# Side-chain swaps in an antibody Fv directed at a GIY-YIG domain protein

A lone tyrosine near the amino terminus marks the site on the target, a bacterial GIY-YIG domain-containing protein. With it lie the start of a helix and a largely hydrophobic strand that leads into an acidic loop. All structures and binding outcomes described here were computed, and none was measured.

Target sequence: MFYIYALSSINRNYIYVGMTENIDNRVARHQSGREKTTRPYRPFKLIFTEVLDVERSEAREREKYWKSGIGKEKLRLIRDKK

Starting Fv: VH: QVQLQESGPGLVKPSETLSLTCTVSGFSVSKYNWHWVRQAPGKGLEWLGVIKKSGSTNYNTPFTSRLTISVDTSKNQFSLKLSSVTAADTAVYYCAREIQRALDHWGQGTLVTVSS VL: EIVLTQSPDFQSVTPKEKVTITCRASQSLNLLLHWYQQKPDQSPKLLIKHVYMSASGIPSRFSGSGSGTDFTLTINSLEAEDAATYYCQQSFSKPFTFGQGTKLEIK

Co-folded model of the target and the binder:
């Protein structure tokens, strides 16, 4: 089982998309600064999750969609409605 | 729009089999996981079980010997059979659709009374 | 089996007040905690999935929060139509389980 998730920086215009099997652990790593790529953009709000009972390759395709320009545009709409 | 409608007898005698059908409109029954949940009068919600789109089932522990959930794709329906019923099985029975591990659509529910 | 314990069991509330309902799980749920509203003589309705995500058509006064084993449903300005019983539910591990419910009444 895989989670596709999106983190929105509270203080900057930045959305990070990732994939994990353990969302609680992964979000905690981002928030504590243990993820080098996202460290400068802390703190975060979790704005989107998608749960997939599929093979890793199919979950990777779904992650790729949400990382795309179209996917991130939809995530910005979700961020801005809330 | 997804619609779910429970149907079946409202009265069942003790020791007999409770049999309910959920008719699905708006989506194919073969594409989702489908749940049965019940609620005894004045009580909380009790999860009974699921049939997954794969055809595999999982039942709540107290019901593993008495419960059967099945799908009829030709009628776009799924069903519940609960054998050897007692008064403790008197409840409103709901069918529900699973999306993203949550139950996003529920039927209206049907009351089943177990009485002599 | 995962036990969900809600608090309080019952609350009588004045309109426009903020309401908080808690749900405590016997183990961590990895975001697979959901909230349902059940009005009298109606079926349950999904309010919030994955702790935070509002279902379609749910008023913005409803929000969810929490992590690990502790979760909260908040109604930021209670309306009369919110009189209902509220249930948390986990789908992390089978069997799926519900909290015992929290009944809200309007004063």
């Amino acid at each position: 089982m895989f989670y596709i998730y999106a983190l929105s920086s509270i203080n900057r215009n930045y959305i990070y998309v990732g994939m994990t099997e353990n969302i609680d652990n992964r979000v905690a790593r981002h928030q504590s600064g243990r993820e080098k790529t996202t460290r400068p953009y802390r703190p975060f709000k979790l704005i989107f999750t998608e749960v997939l009972d599929v093979e890793r390759s199919e979950a990777r395709e779904r992650e790729k969609y949400w990382k795309s320009g179209i996917g991130k545009e939809k995530l910005r709409l979700i961020r801005d409605k809330k | 729009q997804v619609q779910l409608q429970e149907s079946g007898p409202g009265l069942v005698k003790p020791s007999e089999t409770l049999s309910l059908t959920c008719t699905v409109s708006g989506f194919s029954v073969s594409k989702y996981n489908w749940h049965w949940v019940r609620q005894a009068p004045g009580k909380g919600l009790e999860w009974l079980g699921v049939i997954k789109k794969s055809g595999s089932t999982n039942y709540n522990t107290p019901f593993t010997s008495r419960l059967t959930i099945s799908v009829d794709t030709s009628k776009n329906q799924f069903s519940l059979k609960l054998s050897s019923v007692t008064a403790a099985d008197t409840a409103v029975y709901y069918c529900a659709r699973e999306i993203q591990r949550a139950l996003d659509h529920w039927g209206q529910g049907t009351l089943v009374t177990v009485s002599s | 089996e995962i036990v969900l314990t809600q608090s309080p069991d019952f609350q009588s509330v004045t309109p426009k007040e903020k309401v908080t309902i808690t749900c405590r799980a016997s183990q961590s749920l990895n975001l697979l905690l959901h909230w349902y509203q059940q009005k009298p003589d109606q079926s349950p309705k999904l309010l919030i999935k994955h702790v935070y995500m509002s279902a379609s058509g749910i008023p913005s006064r409803f929000s969810g929060s929490g992590s690990g084993t502790d979760f909260t449903l908040t109604i930021n300005s209670l309306e009369a139509e919110d009189a209902a019983t509220y249930y948390c539910q986990q789908s992390f591990s089978k069997p799926f389980t519900f909290g015992q419910g929290t009944k809200l009444e309007i004063k």

Numbering is sequential along each chain. Binder residues carry the prefix VH or VL, and unprefixed residues belong to the target. Initially, CDR-L1 met Tyr3 and the helix at Ile23 and Asp24, CDR-L2 lay along the strand from Leu46 to Val51, and CDR-H3 reached Asp53.

## 1. VL Asn30Leu + VL Leu32Lys

In CDR-L1, VL Asn30 hydrogen-bonded to the backbone of Glu21, Ile23 and Asp24, while VL Leu32 rested against Met1 and Tyr3. The predicted effect of swapping them for leucine and lysine was much weaker binding. The Fv could no longer be placed reliably. Leucine has no side-chain hydrogen bonds to offer and lysine brings charge to a nonpolar patch, so either could have been responsible.

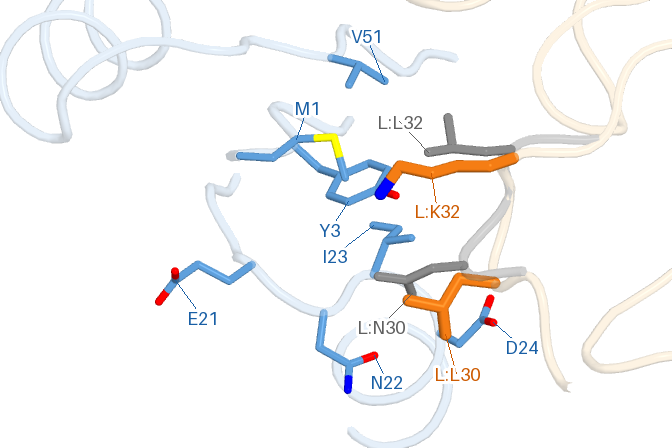
VL Asn30Leu + VL Leu32Lys laid onto the earlier pose, with old side chains gray, new ones orange, and target residues including Met1, Tyr3 and Asp24 blue. These views use one predicted model apiece and draw its polar contacts as dashes; only those that persist from model to model count as bonds in the text.

## 2. VH Arg101Lys + VL Leu31Trp

VH Arg101, in CDR-H3, lay against Met1 and formed a salt bridge with Asp53, and VL Leu31 touched Ile23. The variant complex was predicted to be far less tight than the starting one. No dependable binding geometry emerged. Lysine may have lacked arginine's reach, or tryptophan may have been too bulky beside the helix.

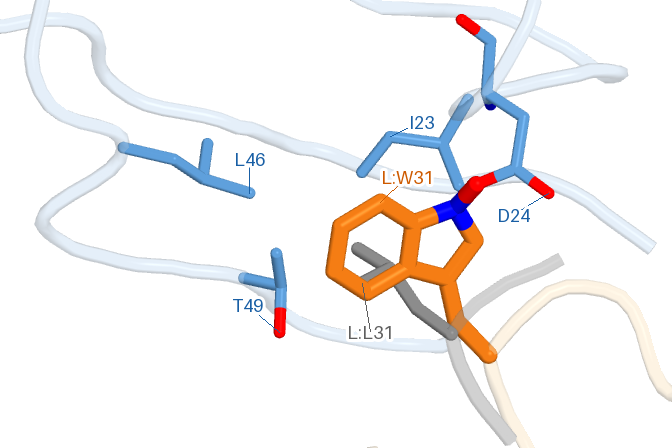
VL Leu31Trp with Ile23, Asp24, Leu46 and Thr49.

## 3. VH Arg101His + VL Leu32Asn

These swaps replaced both residues that covered Met1, one also paired with Asp53 and the other touching Tyr3. Given both, the Fv was expected to bind far worse than the starting design. Its position on the target became uncertain. Short, mostly neutral histidine probably could not sustain the salt bridge, and asparagine offers little hydrophobic surface.

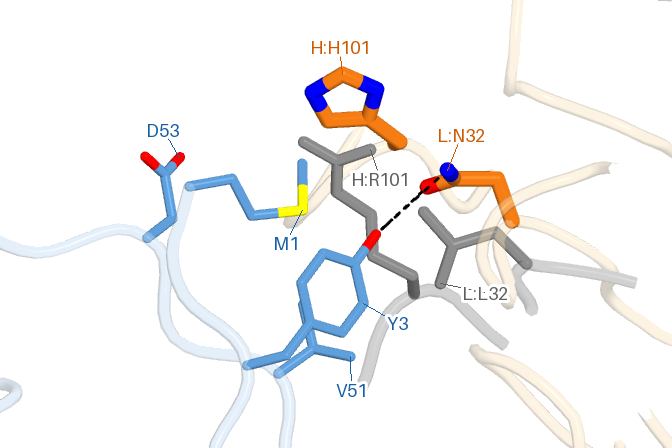
VH Arg101His + VL Leu32Asn with Met1, Tyr3, Val51 and Asp53.

## 4. VH Gln100Leu + VL Asn30Ser

VH Gln100 leaned on Glu50 and hydrogen-bonded to the Val51 backbone, much as VL Asn30 engaged the backbone at the helix. Predicted affinity fell steeply from that of the start. No trustworthy arrangement of the complex remained. Leucine cannot replace the amide's hydrogen bond and serine may have been too short, but the two effects were not separated.

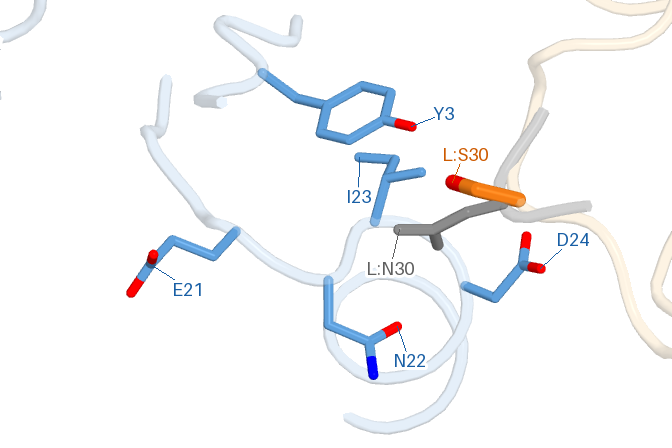
VL Asn30Ser laid onto the earlier pose, with Tyr3 and Glu21 to Asp24.

## 5. VL Leu29Arg + VL Ser54Glu

VL Leu29 had no persistent target contact, and VL Ser54, in CDR-L2, only grazed Lys82. What the pair did was sharply reduce predicted binding. Neither new residue engaged the target, and VL His50 gained packing against Thr49, so the contacts did not explain the loss. A leucine here commonly anchors CDR-L1 in its own domain, and arginine may have unsettled the loop.

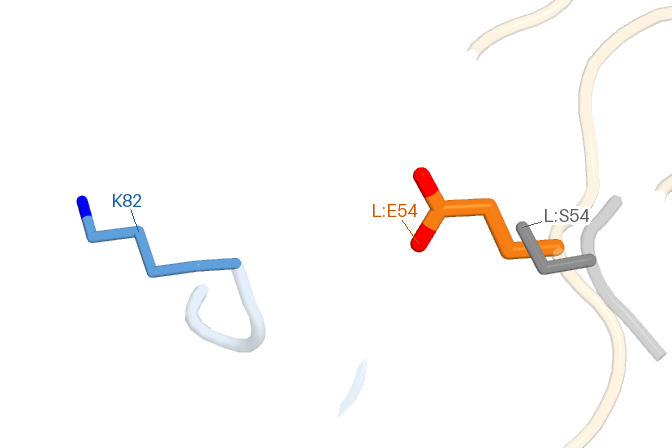
VL Ser54Glu with Lys82.

## 6. VL Asn30Gly + VL Ser54Lys

Besides its hydrogen bonds, VL Asn30 nestled against Tyr3, Asn22 and Ile23, whereas VL Ser54 merely brushed Lys82. The expected effect of these swaps was weaker binding, so the starting Fv remained the best design so far. VL Gly30 kept only glancing contact with Tyr3, Ile23 and Asp24, and VL Lys54 found no lasting partner. Losing the amide was a plausible cause, though it was not isolated.

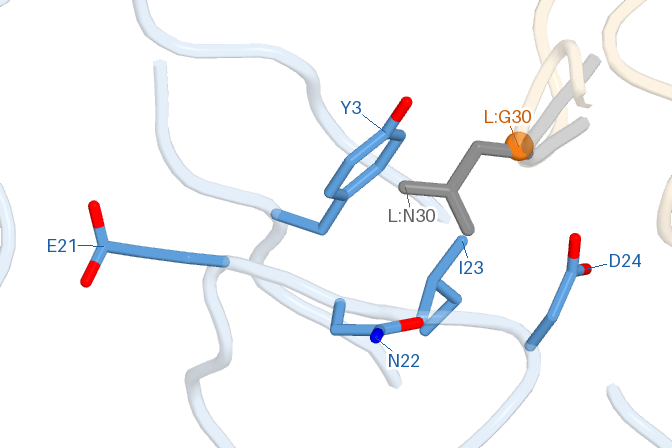
VL Asn30Gly with Tyr3 and Glu21 to Asp24.

## 7. VH Ile99Asp + VL Asn30Gln

VH Ile99, in CDR-H3, made no stable target contact, while VL Asn30 held the start of the helix. This complex was predicted to be tighter than the starting one, and both swaps were carried forward.

VL Gln30 kept the hydrogen bonds to the Ile23 and Asp24 backbone and bonded to Asn22 in place of Glu21. Elsewhere, VL Ser28 gained a hydrogen bond to Asp24, and VL Tyr52 gained one to the Thr49 backbone. A helix's first turn exposes unpaired backbone groups, and the longer amide may have satisfied them while letting the loops settle better. An indirect contribution from VH Asp99 could not be excluded.

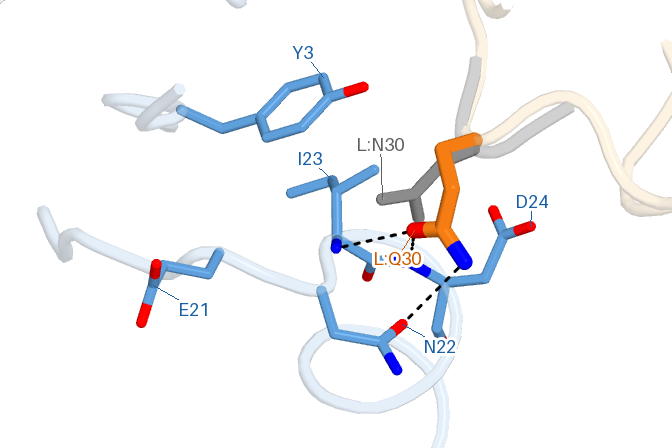
VL Asn30Gln with Tyr3, Asn22, Ile23 and Asp24.

## 8. VH Gln100Leu + VL Gln30Ser

Both glutamines bonded to target backbone, VH Gln100 at Val51 and VL Gln30 at Ile23 and Asp24. Given leucine and serine instead, the Fv was expected to bind much worse than design 7. As in design 4, no convincing binding mode was found, suggesting again that at least one of these amides was needed.

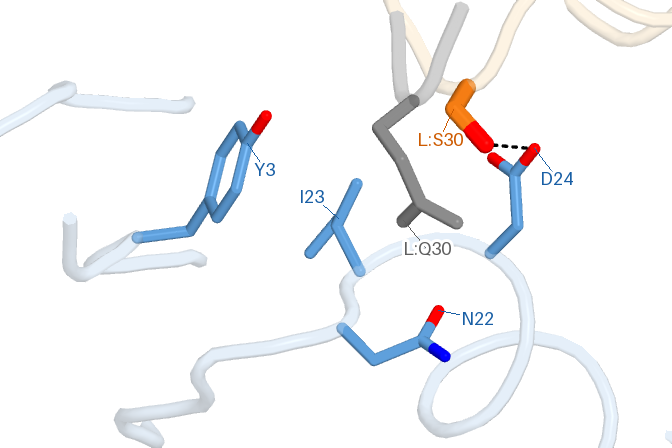
VL Gln30Ser with Tyr3 and Asn22 to Asp24.

## 9. VL Leu32Phe + VL Tyr52Phe

VL Leu32 touched Met1 and Tyr3, while VL Tyr52 covered Leu46 and Ile47 and hydrogen-bonded to Thr49 and the Phe48 backbone. Predicted affinity dropped far below that of design 7.

VL Phe32 additionally reached Val51, and VL Phe52 lay across Leu46, Ile47 and Phe48 without hydrogen bonds. The salt bridge from VH Arg101 to Asp53 disappeared, as did the bonds from VL Ser28 to Asp24 and from the VL Gln30 backbone to Tyr3. The bulk of VL Phe32 may have displaced neighbouring loops, although this design alone could not distinguish the swaps.

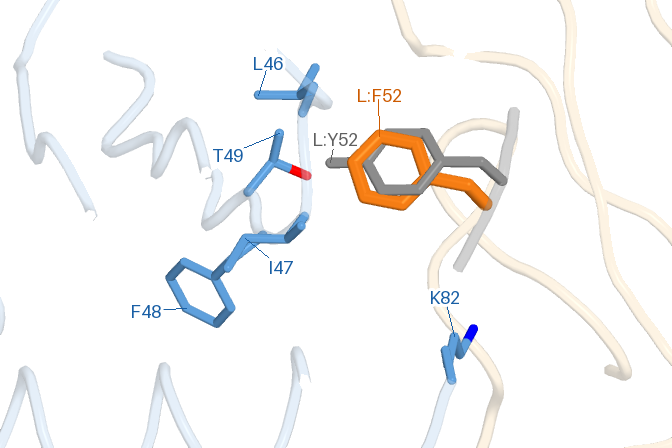
VL Tyr52Phe with Leu46 to Thr49 and Lys82.

## 10. VH Arg101Lys + VL Tyr52Lys

VH Arg101 engaged Met1 and Asp53, and VL Tyr52 spanned the strand from Leu46 to Thr49. In essence, the two lysines reduced predicted binding relative to design 7. VH Lys101 touched Val51 but formed no salt bridge, and VL Lys52 scarcely reached Leu46. VL Met53 traded Thr49 for Leu46 and Ile47, and VL Ser28 lost its bond to Asp24. Positive charge alone apparently could not replace arginine, and a flexible chain probably covered the strand less well than a ring.

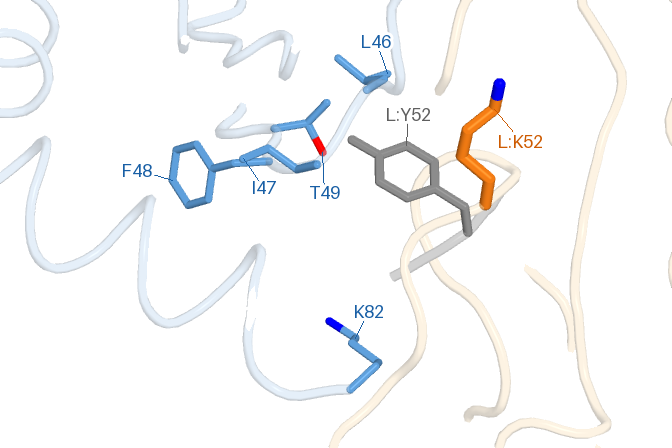
VL Tyr52Lys with Leu46 to Thr49 and Lys82.

## 11. VL Tyr52Phe + VL Met53Gln

VL Tyr52 supplied both packing and hydrogen bonds along the strand, while VL Met53 simply rested on Phe48 and Thr49. The predicted effect of the swaps was stronger binding than in design 7, and this became the best design so far.

VL Phe52 covered Leu46, Ile47 and Phe48. VL Gln53 retained methionine's packing and added hydrogen bonds to the backbone and side chain of Thr49, plausibly taking over the polar role of the lost hydroxyl. VL Leu32 also reached Val51, although VH Glu98 came near the like-charged Asp53. Since phenylalanine was accommodated here, VL Leu32Phe became the likelier culprit in design 9, unless VL Phe52 depended on its new neighbour.

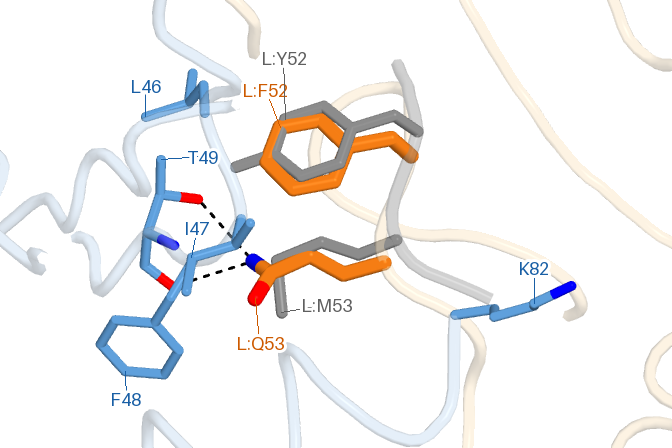
VL Tyr52Phe + VL Met53Gln with Leu46 to Thr49 and Lys82.

## 12. VH Lys53Pro + VL Val51Gly

Neither VH Lys53 in CDR-H2 nor VL Val51 in CDR-L2 consistently touched the target. The complex was predicted to be about as tight as that of design 11, which was retained. The new residues also stayed clear. VH Arg101 gained contact with the target's Val51, and VL Gln30 engaged Tyr3 through its side chain instead of its backbone but released Asn22, while VL Ser28 released Asp24. These changes may have cancelled out.

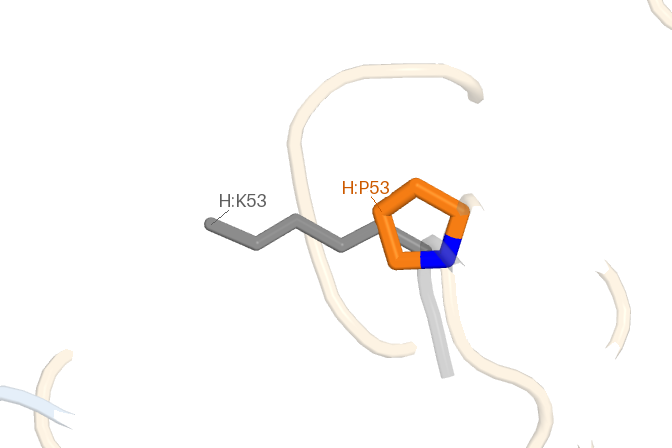
VH Lys53Pro, with no target residue near enough to draw.

## 13. VL Ser91Gly + VL Phe96Trp

VL Ser91 and VL Phe96 sat in CDR-L3 without lasting target contacts. Given glycine and tryptophan there, the Fv was expected to bind much like design 11, and the swaps were not kept. Neither replacement engaged the target, which probably explained the tolerance. VL Gln30 gained packing against Ile23, while VL Gln53 lost a hydrogen bond to Thr49.

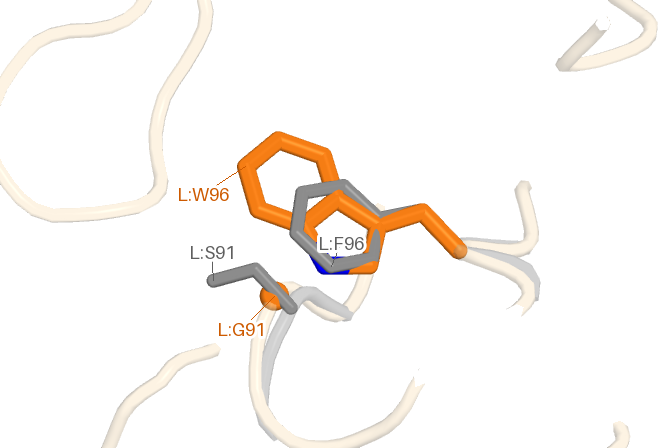
VL Ser91Gly + VL Phe96Trp, with no target residue within drawing range.

## 14. VH Lys31Ser + VH Lys53Pro

These lysines, in CDR-H1 and CDR-H2, had no regular partner on the target. Predicted affinity stayed about the same, leaving design 11 in place. Serine and proline made no steady contacts either, suggesting that the two positive charges contributed little.

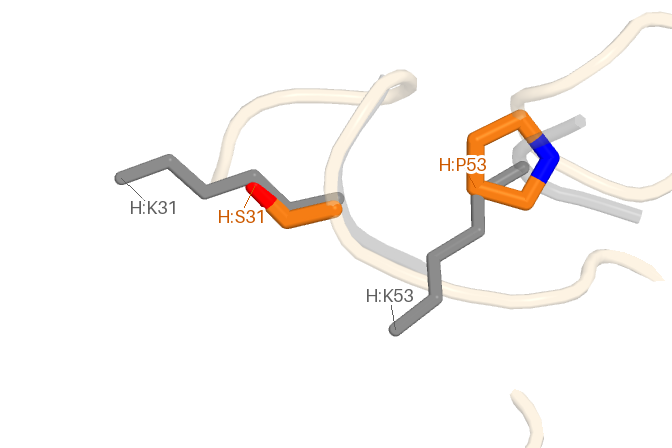
VH Lys31Ser + VH Lys53Pro, with no target residue close enough to show.

## 15. VL Val51Gly + VL Ala55Glu

VL Val51 and VL Ala55 lay in CDR-L2 but held no steady contact with the target. What the swaps did was leave predicted binding essentially as in design 11, and they were not adopted. Both positions remained disengaged. The surrounding contacts shifted as in design 12, pointing to the shared VL Val51Gly as the probable source of that rearrangement.

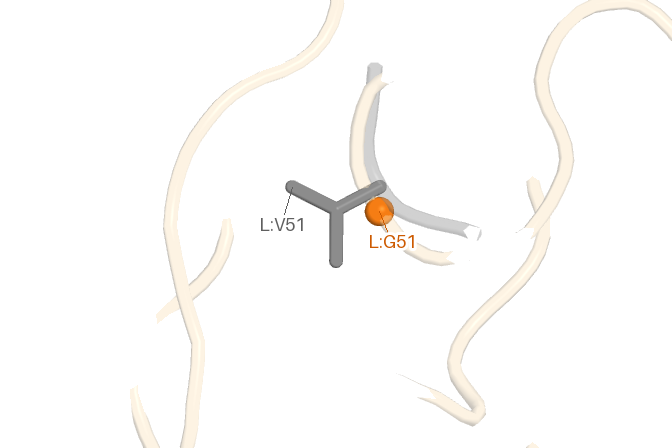
VL Val51Gly, with no target residue near enough to appear.

## The final design and what the target favors

Design 11 was the best overall, combining VH Ile99Asp + VL Asn30Gln + VL Tyr52Phe + VL Met53Gln. Its interface was modelled with confidence, and its predicted binding was far better than that of the start.

Final Fv: VH: QVQLQESGPGLVKPSETLSLTCTVSGFSVSKYNWHWVRQAPGKGLEWLGVIKKSGSTNYNTPFTSRLTISVDTSKNQFSLKLSSVTAADTAVYYCAREDQRALDHWGQGTLVTVSS VL: EIVLTQSPDFQSVTPKEKVTITCRASQSLQLLLHWYQQKPDQSPKLLIKHVFQSASGIPSRFSGSGSGTDFTLTINSLEAEDAATYYCQQSFSKPFTFGQGTKLEIK

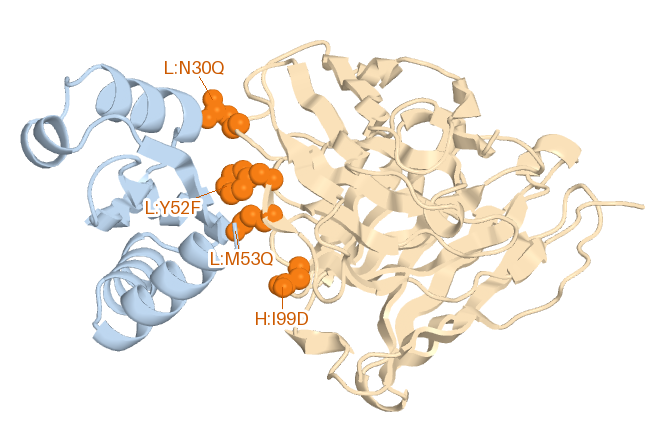
The final complex, with the target pale blue, the binder pale orange and side chains that differ from the start as orange spheres.

The predictions favored amides that reached target backbone, flanked by hydrophobic packing. At the helix, this meant VL Gln30, supported by VL Ser28 at Asp24, with moderately sized VL Leu31 on Ile23 and VL Leu32 on nearby Met1 and Val51. Along the strand, it meant aromatic VL Phe52 over Leu46 to Phe48, polar VL His50 and VL Gln53 at Thr49, and VH Gln100 at the Val51 backbone. Asp53 was best met by the long, charged VH Arg101.

Because swaps came in pairs, individual preferences remained inferences. The predictions disfavored designs that made VL position 30 small or nonpolar, enlarged VL Leu31, made VL Leu32 polar or bulky, put lysine at VL position 52, or replaced VH Gln100 or VH Arg101. Designs with charges at VL positions 29 and 54 also fared poorly, whereas the swaps tried in CDR-H1, CDR-H2 and CDR-L3 made little predicted difference.